We start with a minibinder of 73 residues, set against a DUF2750 domain-containing protein from Thalassospira.

Here is the target: MANETQGDTRYADFIREVAEWEGVWALYHNGWLLQTTETGQKYCPIFAMRDEAKSFEASIQSDHVPTAITLVELMESLMVQWRAEDIMAGICPTPAKPAIVVSLDQVSSDLMAALKDVMAERLGKQS

And here is the starting design: MREIVKKLHKKLKKYMEENEDVPNGYRVAYSYAHRYLNGDIKLDKKLFIRIIRRYLKDLEGIEEILEEVIAAN

Computed backbone of the complex, before any changes:
């Protein structure tokens, strides 16, 4: 029998997908959409797929638009700014499920590891 | 540089208006160009070249634009 997997797979799927195309989706309108947990922690929703960002935006009816950015820009620019403003990453909220709020260090570490695996795979395919 | 980015931005915008199935990378390039032109970010030339090479290989006319970007100060 398959092992019990109790968790939400959204985070693992996000890391894998985002590393594969080396980009991420967020919601932009004169600044990035920010949300707050019930305990007051600020986070920025980010998504692996455009349709996920679009569905979430529709559920909250904001003026924000799905906007794609590179992982380089995410990690070297946005996360630097988010750290200064005490903003965490909010992974893949849906209309039905809250964001998986994760520290910037955790997300950066996981993305770097996944990117190394993707790059190694690509080099193995070259002639 | 700004005029080169305007050219790319217009080209990508036209592509996105004319096609339902737009590659994620085209949208990355469009968004980067748009935010630069809007004054929201400063352009990082090395990153911009990387975006073009990584995502826009199949975009018609991209080779000329890339040459212009490389030559710009």
């Amino acid at each position: 029998m398959a092992n019990e997997t109790q968790g939400d797979t959204r985070y693992a799927d996000f890391i894998r997908e985002v590393a594969e195309w080396e980009g991420v989706w967020a919601l932009y309108h004169n600044g990035w959409l920010l949300q707050t947990t019930e305990t007051g922690q600020k986070y920025c929703p980010i998504f692996a797929m455009r349709d996920e960002a679009k569905s979430f935006e529709a559920s909250i009816q904001s003026d924000h638009v799905p906007t794609a950015i590179t992982l380089v820009e995410l990690m070297e620019s946005l996360m630097v700014q988010w750290r200064a403003e005490d903003i965490m990453a909010g992974i893949c909220p849906t209309p039905a499920k809250p964001a998986i709020v994760v520290s910037l260090d955790q997300v950066s570490s996981d993305l770097m590891a996944a990117l190394k695996d993707v790059m190694a795979e690509r080099l193995g395919k070259q002639s | 540089m700004r005029e080169i980015v305007k050219k790319l931005h217009k080209k990508l915008k036209k592509y996105m208006e004319e096609n339902e199935d737009v590659p994620n990378g085209y949208r990355v390039a469009y968004s980067y160009a748009h935010r630069y032109l809007n004054g929201d970010i400063k352009l990082d030339k090395k990153l911009f070249i990387r975006i073009i090479r990584r995502y826009l290989k199949d975009l018609e006319g991209i080779e000329e634009i890339l040459e212009e970007v490389i030559a710009a100060n």

Every structure is a model, and every binding effect is predicted from such models rather than measured.

The binder docks with its second and third helices and nearby loops. Its Asn24, Arg27 and Val28 gather around the target's Trp21 and Trp25, while its Tyr32, Arg35 and Asp40 cover the target's Tyr28, Trp32 and Glu73. From the third helix, Leu47, Ile51, Arg54 and Tyr55 line the target surface around Glu22, Thr70 and Val72. This design is our first lead.

## Step 1: Tyr32Gln + Arg54Val + Tyr55Leu

The binder's Tyr32 rests against target Glu73, its Arg54 forms a salt bridge with target Glu22, and its Tyr55 hydrogen-bonds to the backbone of target Trp21 and Glu22. According to the prediction, the variant replacing all three binds worse than the current lead. It has no reliable placement. Losing two rings and a charge pair could explain that, but we cannot divide the blame.

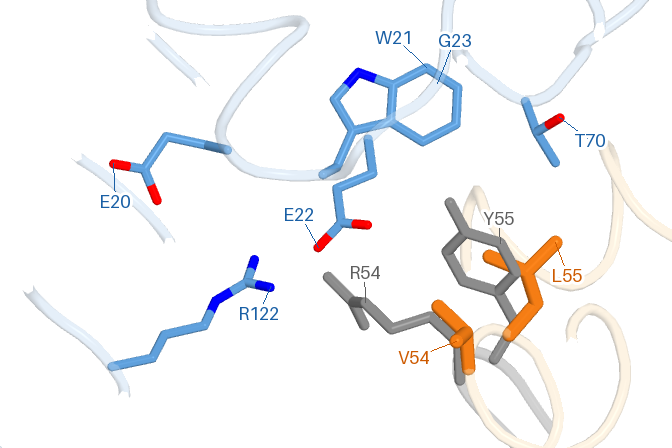
Arg54Val + Tyr55Leu laid onto the earlier pose, with old side chains gray, new ones orange, and target residues, including Trp21 and Glu22, blue. Each close-up shows one of several predicted models, with close polar atoms joined by dashes; some don't hold up in repeat predictions, and the text doesn't count them.

## Step 2: Asn24Ile

Binder Asn24 sits in a loop against target Trp21 and Trp25. Set Asn24Ile against the current lead, and the predicted advantage goes heavily to the lead. The variant's position becomes uncertain. A greasy residue might seem natural beside tryptophans, but this loop may need a polar side chain, or one without a branch next to the backbone.

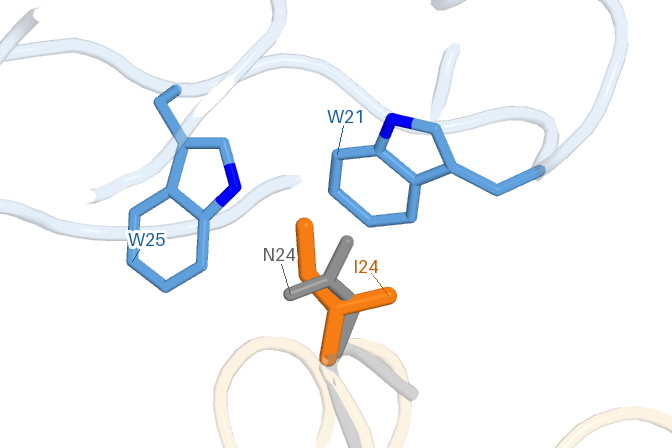
Asn24Ile laid onto the earlier pose, beside target Trp21 and Trp25.

## Step 3: Asp40Val

In another loop, binder Asp40 touches target Tyr28 and hydrogen-bonds to it. The computed outcome for Asp40Val is negative for binding. No convincing arrangement emerges, perhaps because valine's side chain cannot accept that hydrogen bond.

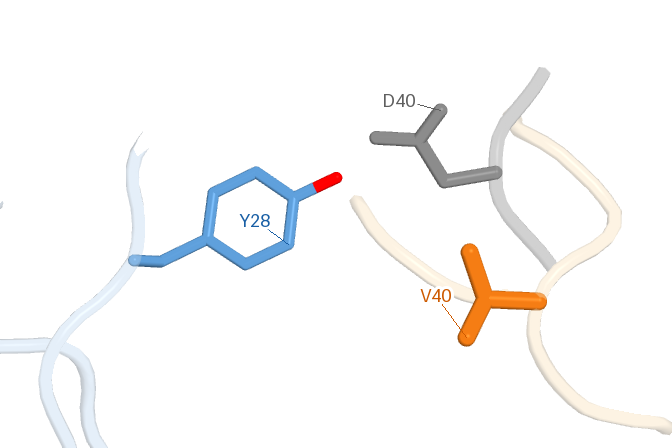
Asp40Val beside target Tyr28.

## Step 4: Asn24Gln + Arg27Leu + Val28Lys

Binder Asn24 touches target Trp21 and Trp25. On the binder's second helix, Arg27 meets target Trp25 and Arg50, and Val28 meets target Trp21, Ala68 and Ile69. The predicted binding outlook for this trio is likely neutral, so the lead stays.

The binder shifts. Gln24 now meets target Trp21 and Met49, Leu27 keeps the old neighbours, and Lys28 lies against target Trp21 and Trp25. Binder Ser31 and Tyr32 gain contacts, but the hydrogen bond to target Tyr28 goes, as does Leu47's contact with target Val72. Gains and losses may simply cancel.

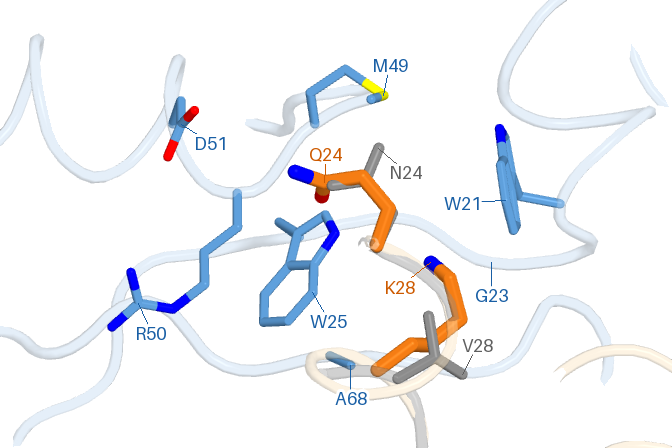
Asn24Gln + Val28Lys near target Trp21, Trp25 and Met49, with the old binder laid onto the new pose.

## Step 5: Leu47Tyr

On the binder's third helix, Leu47 makes a hydrophobic contact with target Val72. With Leu47Tyr, predicted binding weakens. We get no dependable pose, and one possibility is that the rigid, polar-tipped ring fits poorly here.

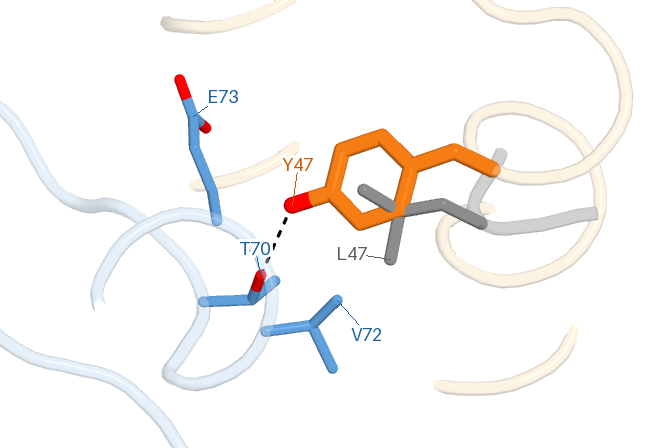
Leu47Tyr near target Thr70, Val72 and Glu73.

## Step 6: Arg35Val + Leu47Ala + Arg54Glu

Binder Arg35 lies against target Tyr28 and Trp32 and pairs with target Glu73. Leu47 touches target Val72, and Arg54 pairs with target Glu22. The prediction has this variant binding far worse than the current lead. Its docking is unresolved. Removing both salt bridges and putting an acid near target Glu22 is a plausible cause, though no change is isolated.

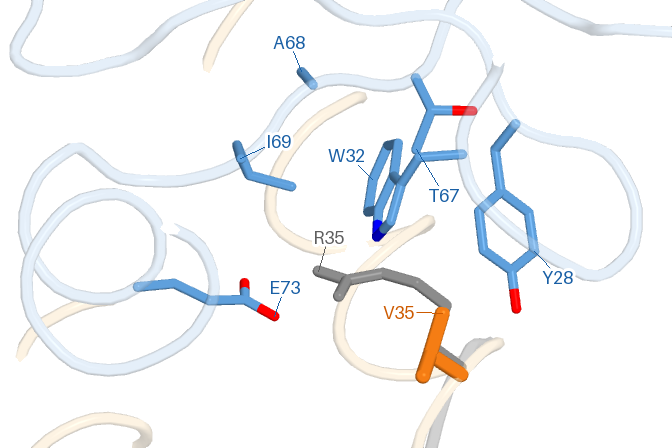
Arg35Val laid onto the earlier pose, near target Tyr28, Trp32 and Glu73.

## Step 7: Arg35Lys

Now binder Arg35 alone changes, keeping a positive charge beside target Tyr28, Trp32 and Glu73. Between Arg35Lys and the current lead, the lead has a large advantage in predicted binding. The variant cannot be placed with confidence. Charge alone seems insufficient: arginine's flat guanidinium group can lie against rings while pairing with an acid, which lysine does less well.

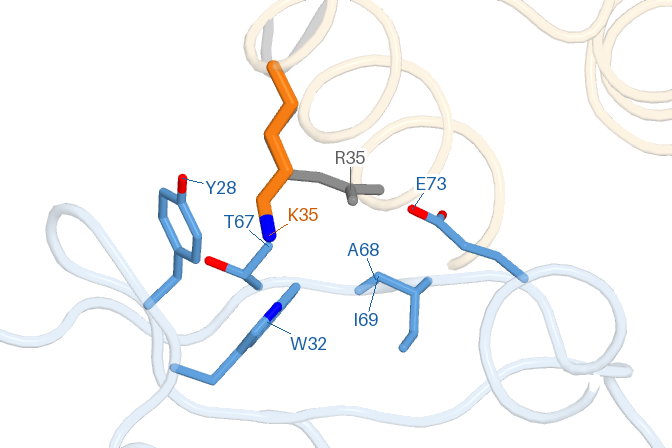
Arg35Lys laid onto the earlier pose, near target Tyr28, Trp32 and Glu73.

## Step 8: Arg27Glu

Binder Arg27 rests against target Trp25 and the target's own Arg50. For Arg27Glu, the computed outcome is strongly positive for binding. Glu27 keeps the tryptophan contact and forms a salt bridge with target Arg50, so the likely explanation is that repulsion has become attraction. We carry Arg27Glu forward in the current lead.

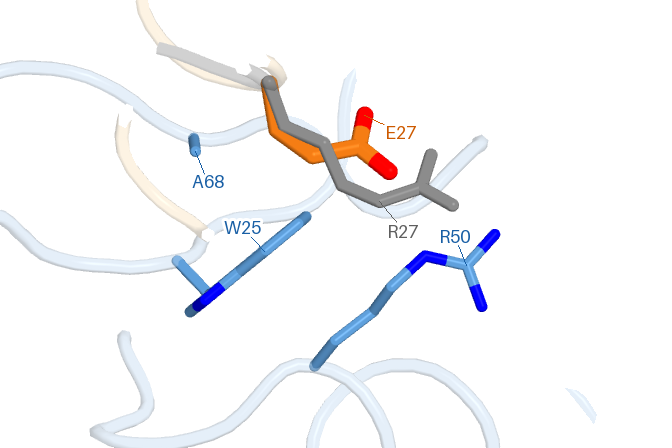
Arg27Glu with target Trp25, Arg50 and Ala68.

## Step 9: Asp40Arg + Ile51Met + Arg54Lys

In the new lead, Asp40 hydrogen-bonds to target Tyr28, Ile51 touches target Thr70, and Arg54 pairs with target Glu22. The modelled binding outlook for changing these three is strongly negative. No clear pose survives. Losing the acceptor at position 40 may matter, but either helix change could contribute.

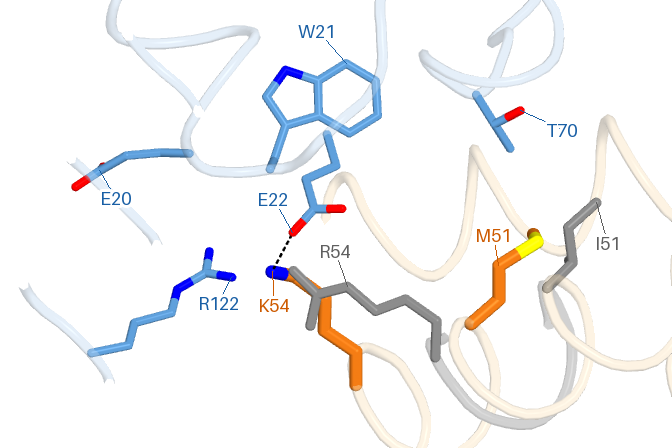
Ile51Met + Arg54Lys near target Glu22, Thr70 and Arg122.

## Step 10: Asn24Ile

We return to binder Asn24, still against target Trp21 and Trp25, now with binder Glu27 nearby. With Asn24Ile, predicted binding weakens sharply. The placement is again doubtful, which suggests that the new salt bridge cannot make up for isoleucine in this loop.

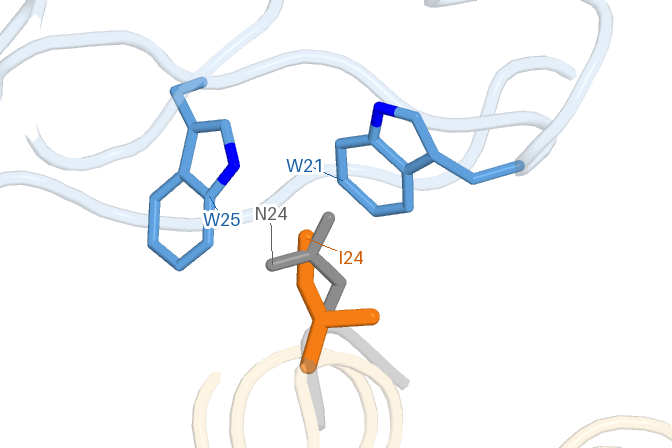
Asn24Ile beside target Trp21 and Trp25.

## Step 11: Leu47Val

This change shortens the binder side chain that touches target Val72. According to the prediction, the Leu47Val variant binds much worse than the current lead. Val47 makes no consistent contact, and binder Arg35 loses touch with target Trp32. In this setting, valine is probably too short to bridge the gap.

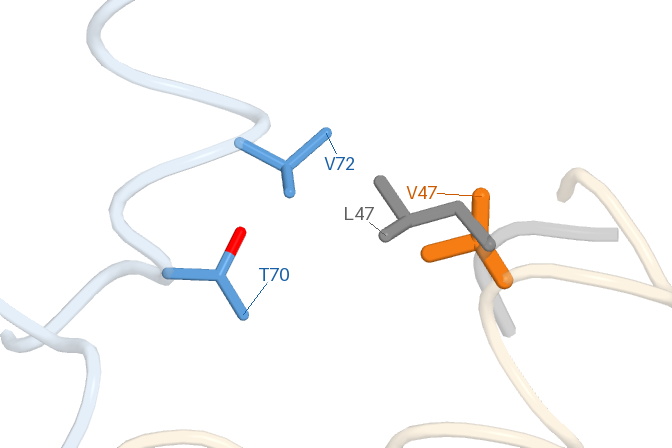
Leu47Val near target Thr70 and Val72.

## Step 12: Asp40Gln

Binder Asp40, the hydrogen-bond partner of target Tyr28, becomes a longer, neutral amide. The predicted binding advantage lies with the current lead, by a wide margin. There is no trustworthy pose. Glutamine can hydrogen-bond too, so aspartate's charge or short reach may be what counts.

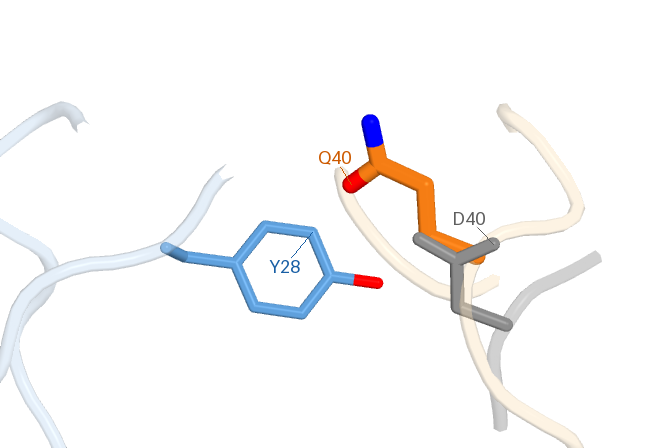
Asp40Gln beside target Tyr28.

## Step 13: Arg50Glu + Ile51Arg + Arg54Met

All three sit on the third helix. The binder's Arg50 grazes target Val72, its Ile51 touches target Thr70, and its Arg54 pairs with target Glu22. The computed outcome is strongly negative for binding, and the docking is uncertain. The helix loses a salt bridge and gains an acid near an acidic surface, either of which might hurt.

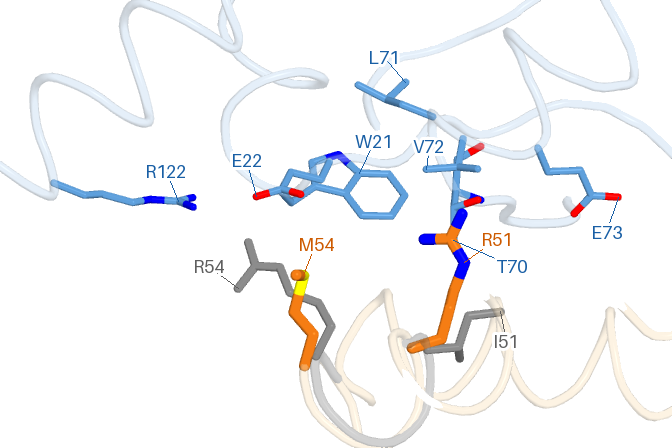
Ile51Arg + Arg54Met laid onto the earlier pose, near target Glu22, Thr70 and Val72.

## Step 14: Lys13Glu + Asn24Ile + Asp40Gln

Lys13, on the binder's first helix, has no regular partner. Asn24 touches target Trp21 and Trp25, and Asp40 bonds to target Tyr28. The predicted binding outlook is very poor against the current lead, with no settled pose. Each loop change is costly alone, so we learn little about Lys13Glu.

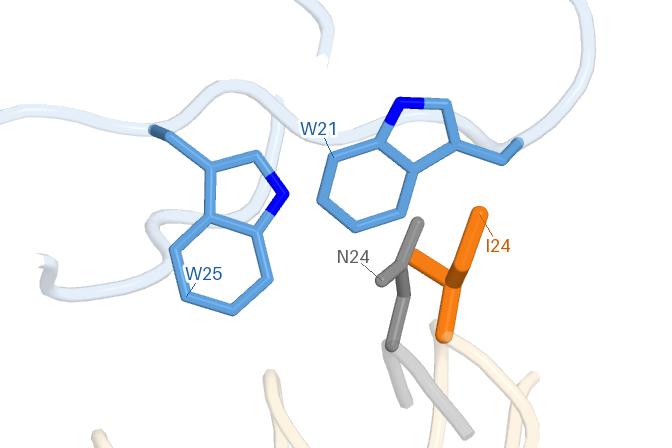
Asn24Ile with target Trp21 and Trp25.

## Step 15: Val28Gly + Leu47Val + Glu67Lys

Binder Val28 contacts target Trp21, Ala68 and Ile69, and Leu47 meets target Val72. Glu67, on the binder's fourth helix, makes no lasting contact. With these changes, predicted binding improves greatly, and all three enter the current lead.

Gly28 only brushes target Ala68, Ile69 and Thr70, Val47 skims the target helix around Val72, and Lys67 stays unengaged. Elsewhere, binder Tyr32, Asp40 and Arg50 gain packing against target Glu73, Tyr28 and Glu76, respectively. Binder Asn24, Ile51 and Tyr55 give up their respective links to target Trp25, Thr70 and Trp21.

Removing the side chain at position 28 may let the helices settle differently, and Lys67 may suit an acidic target. Neither idea is tested separately. Since Leu47Val alone was harmful, context evidently matters.

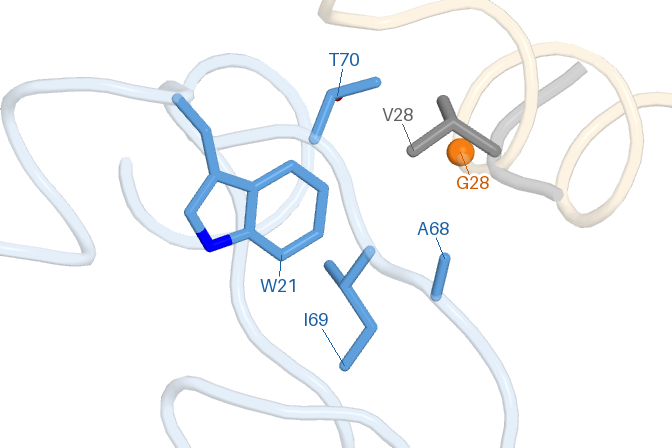
Val28Gly with target Trp21, Ala68, Ile69 and Thr70.

## Step 16: Glu27Ile + Tyr32His + Arg54Glu

In this lead, Glu27 rests on target Trp25 and Tyr32 on target Glu73, while Arg54 pairs with target Glu22 and touches target Val72. The variant is predicted to bind far worse than the current lead. It finds no reliable seat. Although target Arg122 is nearby, an acid at position 54 may be repelled by target Glu22, and the other changes could add to the cost.

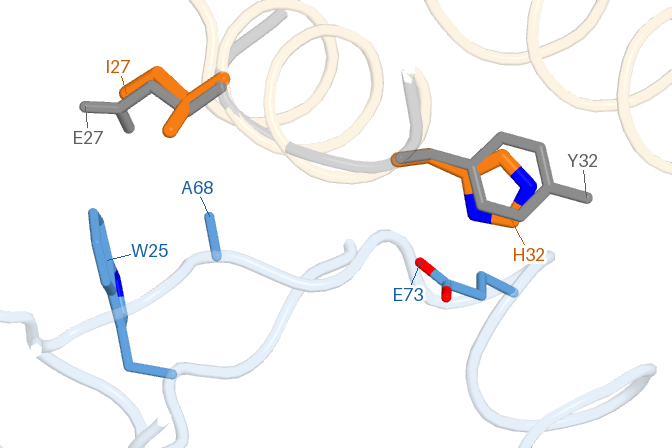
Glu27Ile + Tyr32His laid onto the earlier pose, near target Trp25, Ala68 and Glu73.

## Step 17: Arg35Asp + Arg50Trp + Arg54Ala

These binder arginines form salt bridges with target Glu73, Glu76 and Glu22, respectively. In computed binding, the current lead holds a large advantage over the variant. The pose is undetermined, plausibly because those glutamates all lose their partners and one now faces an aspartate.

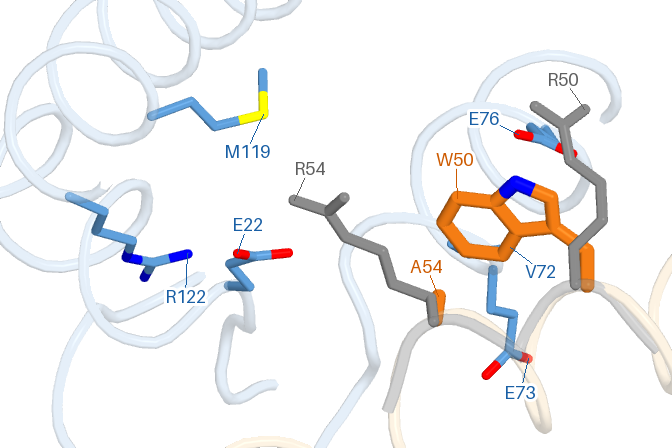
Arg50Trp + Arg54Ala laid onto the earlier pose, near target Glu22, Val72 and Glu76.

## Step 18: Tyr32Trp

Binder Tyr32, lying against target Glu73, takes a larger ring. The computed outcome is strongly negative for binding. The new tryptophan meets target Thr70 instead, and the binder shifts. Its Asn24 gains hydrogen bonds to target Glu17, Trp25 and the Ala48 backbone, but its Arg35 and Asp40 both leave target Tyr28. The extra bulk probably pushes the binder off a more valuable patch.

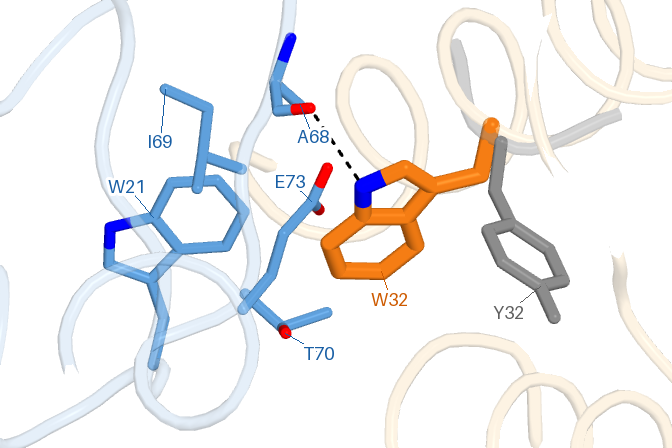
Tyr32Trp near target Thr70 and Glu73, with the old binder laid onto the new pose.

## What this target wants

The best design overall comes from step 15. It carries Arg27Glu + Val28Gly + Leu47Val + Glu67Lys and is predicted to bind far better than the start, with a confidently modelled interface.

Here is its sequence: MREIVKKLHKKLKKYMEENEDVPNGYEGAYSYAHRYLNGDIKLDKKVFIRIIRRYLKDLEGIEEILKEVIAAN

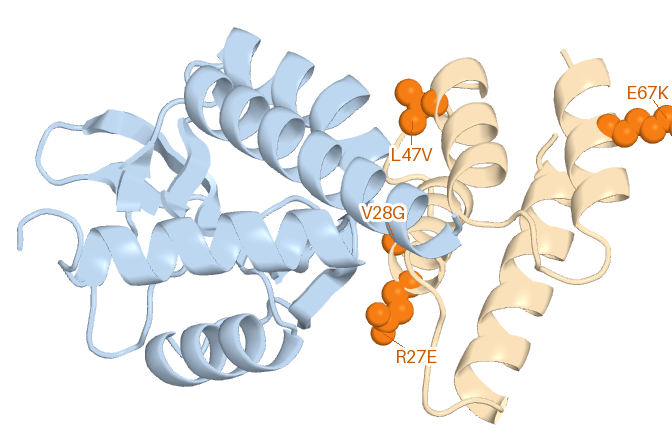
The final complex, with the target pale blue, the binder pale orange, and side chains that differ from the start as orange spheres.

The predictions favor binder arginines at 35, 50 and 54, facing target Glu73, Glu76 and Glu22. The evidence is clearest at 35, where even lysine falls short; the other two change only in combinations. They also favor aspartate at 40 for target Tyr28, and tyrosine at 32 against target Glu73. Binder Ile51 and Tyr55 cover target Val72, while binder Ser31 and Tyr55 hydrogen-bond to the target backbone at Ala68 and Val72.

Near target Trp21 and Trp25, the predictions favor asparagine at 24, which ends up bonded to the backbone of target Glu20, and glutamate at 27. That glutamate's salt bridge is absent from the final model, so avoiding repulsion from target Arg50 may be its lasting benefit. Glycine at 28, valine at 47 and lysine at 67 are supported only as a set.

The predictions argue against isoleucine at 24, tryptophan at 32, tyrosine at 47, shortening Leu47 by itself, replacing Asp40, and stripping away the arginines that face the target's acids.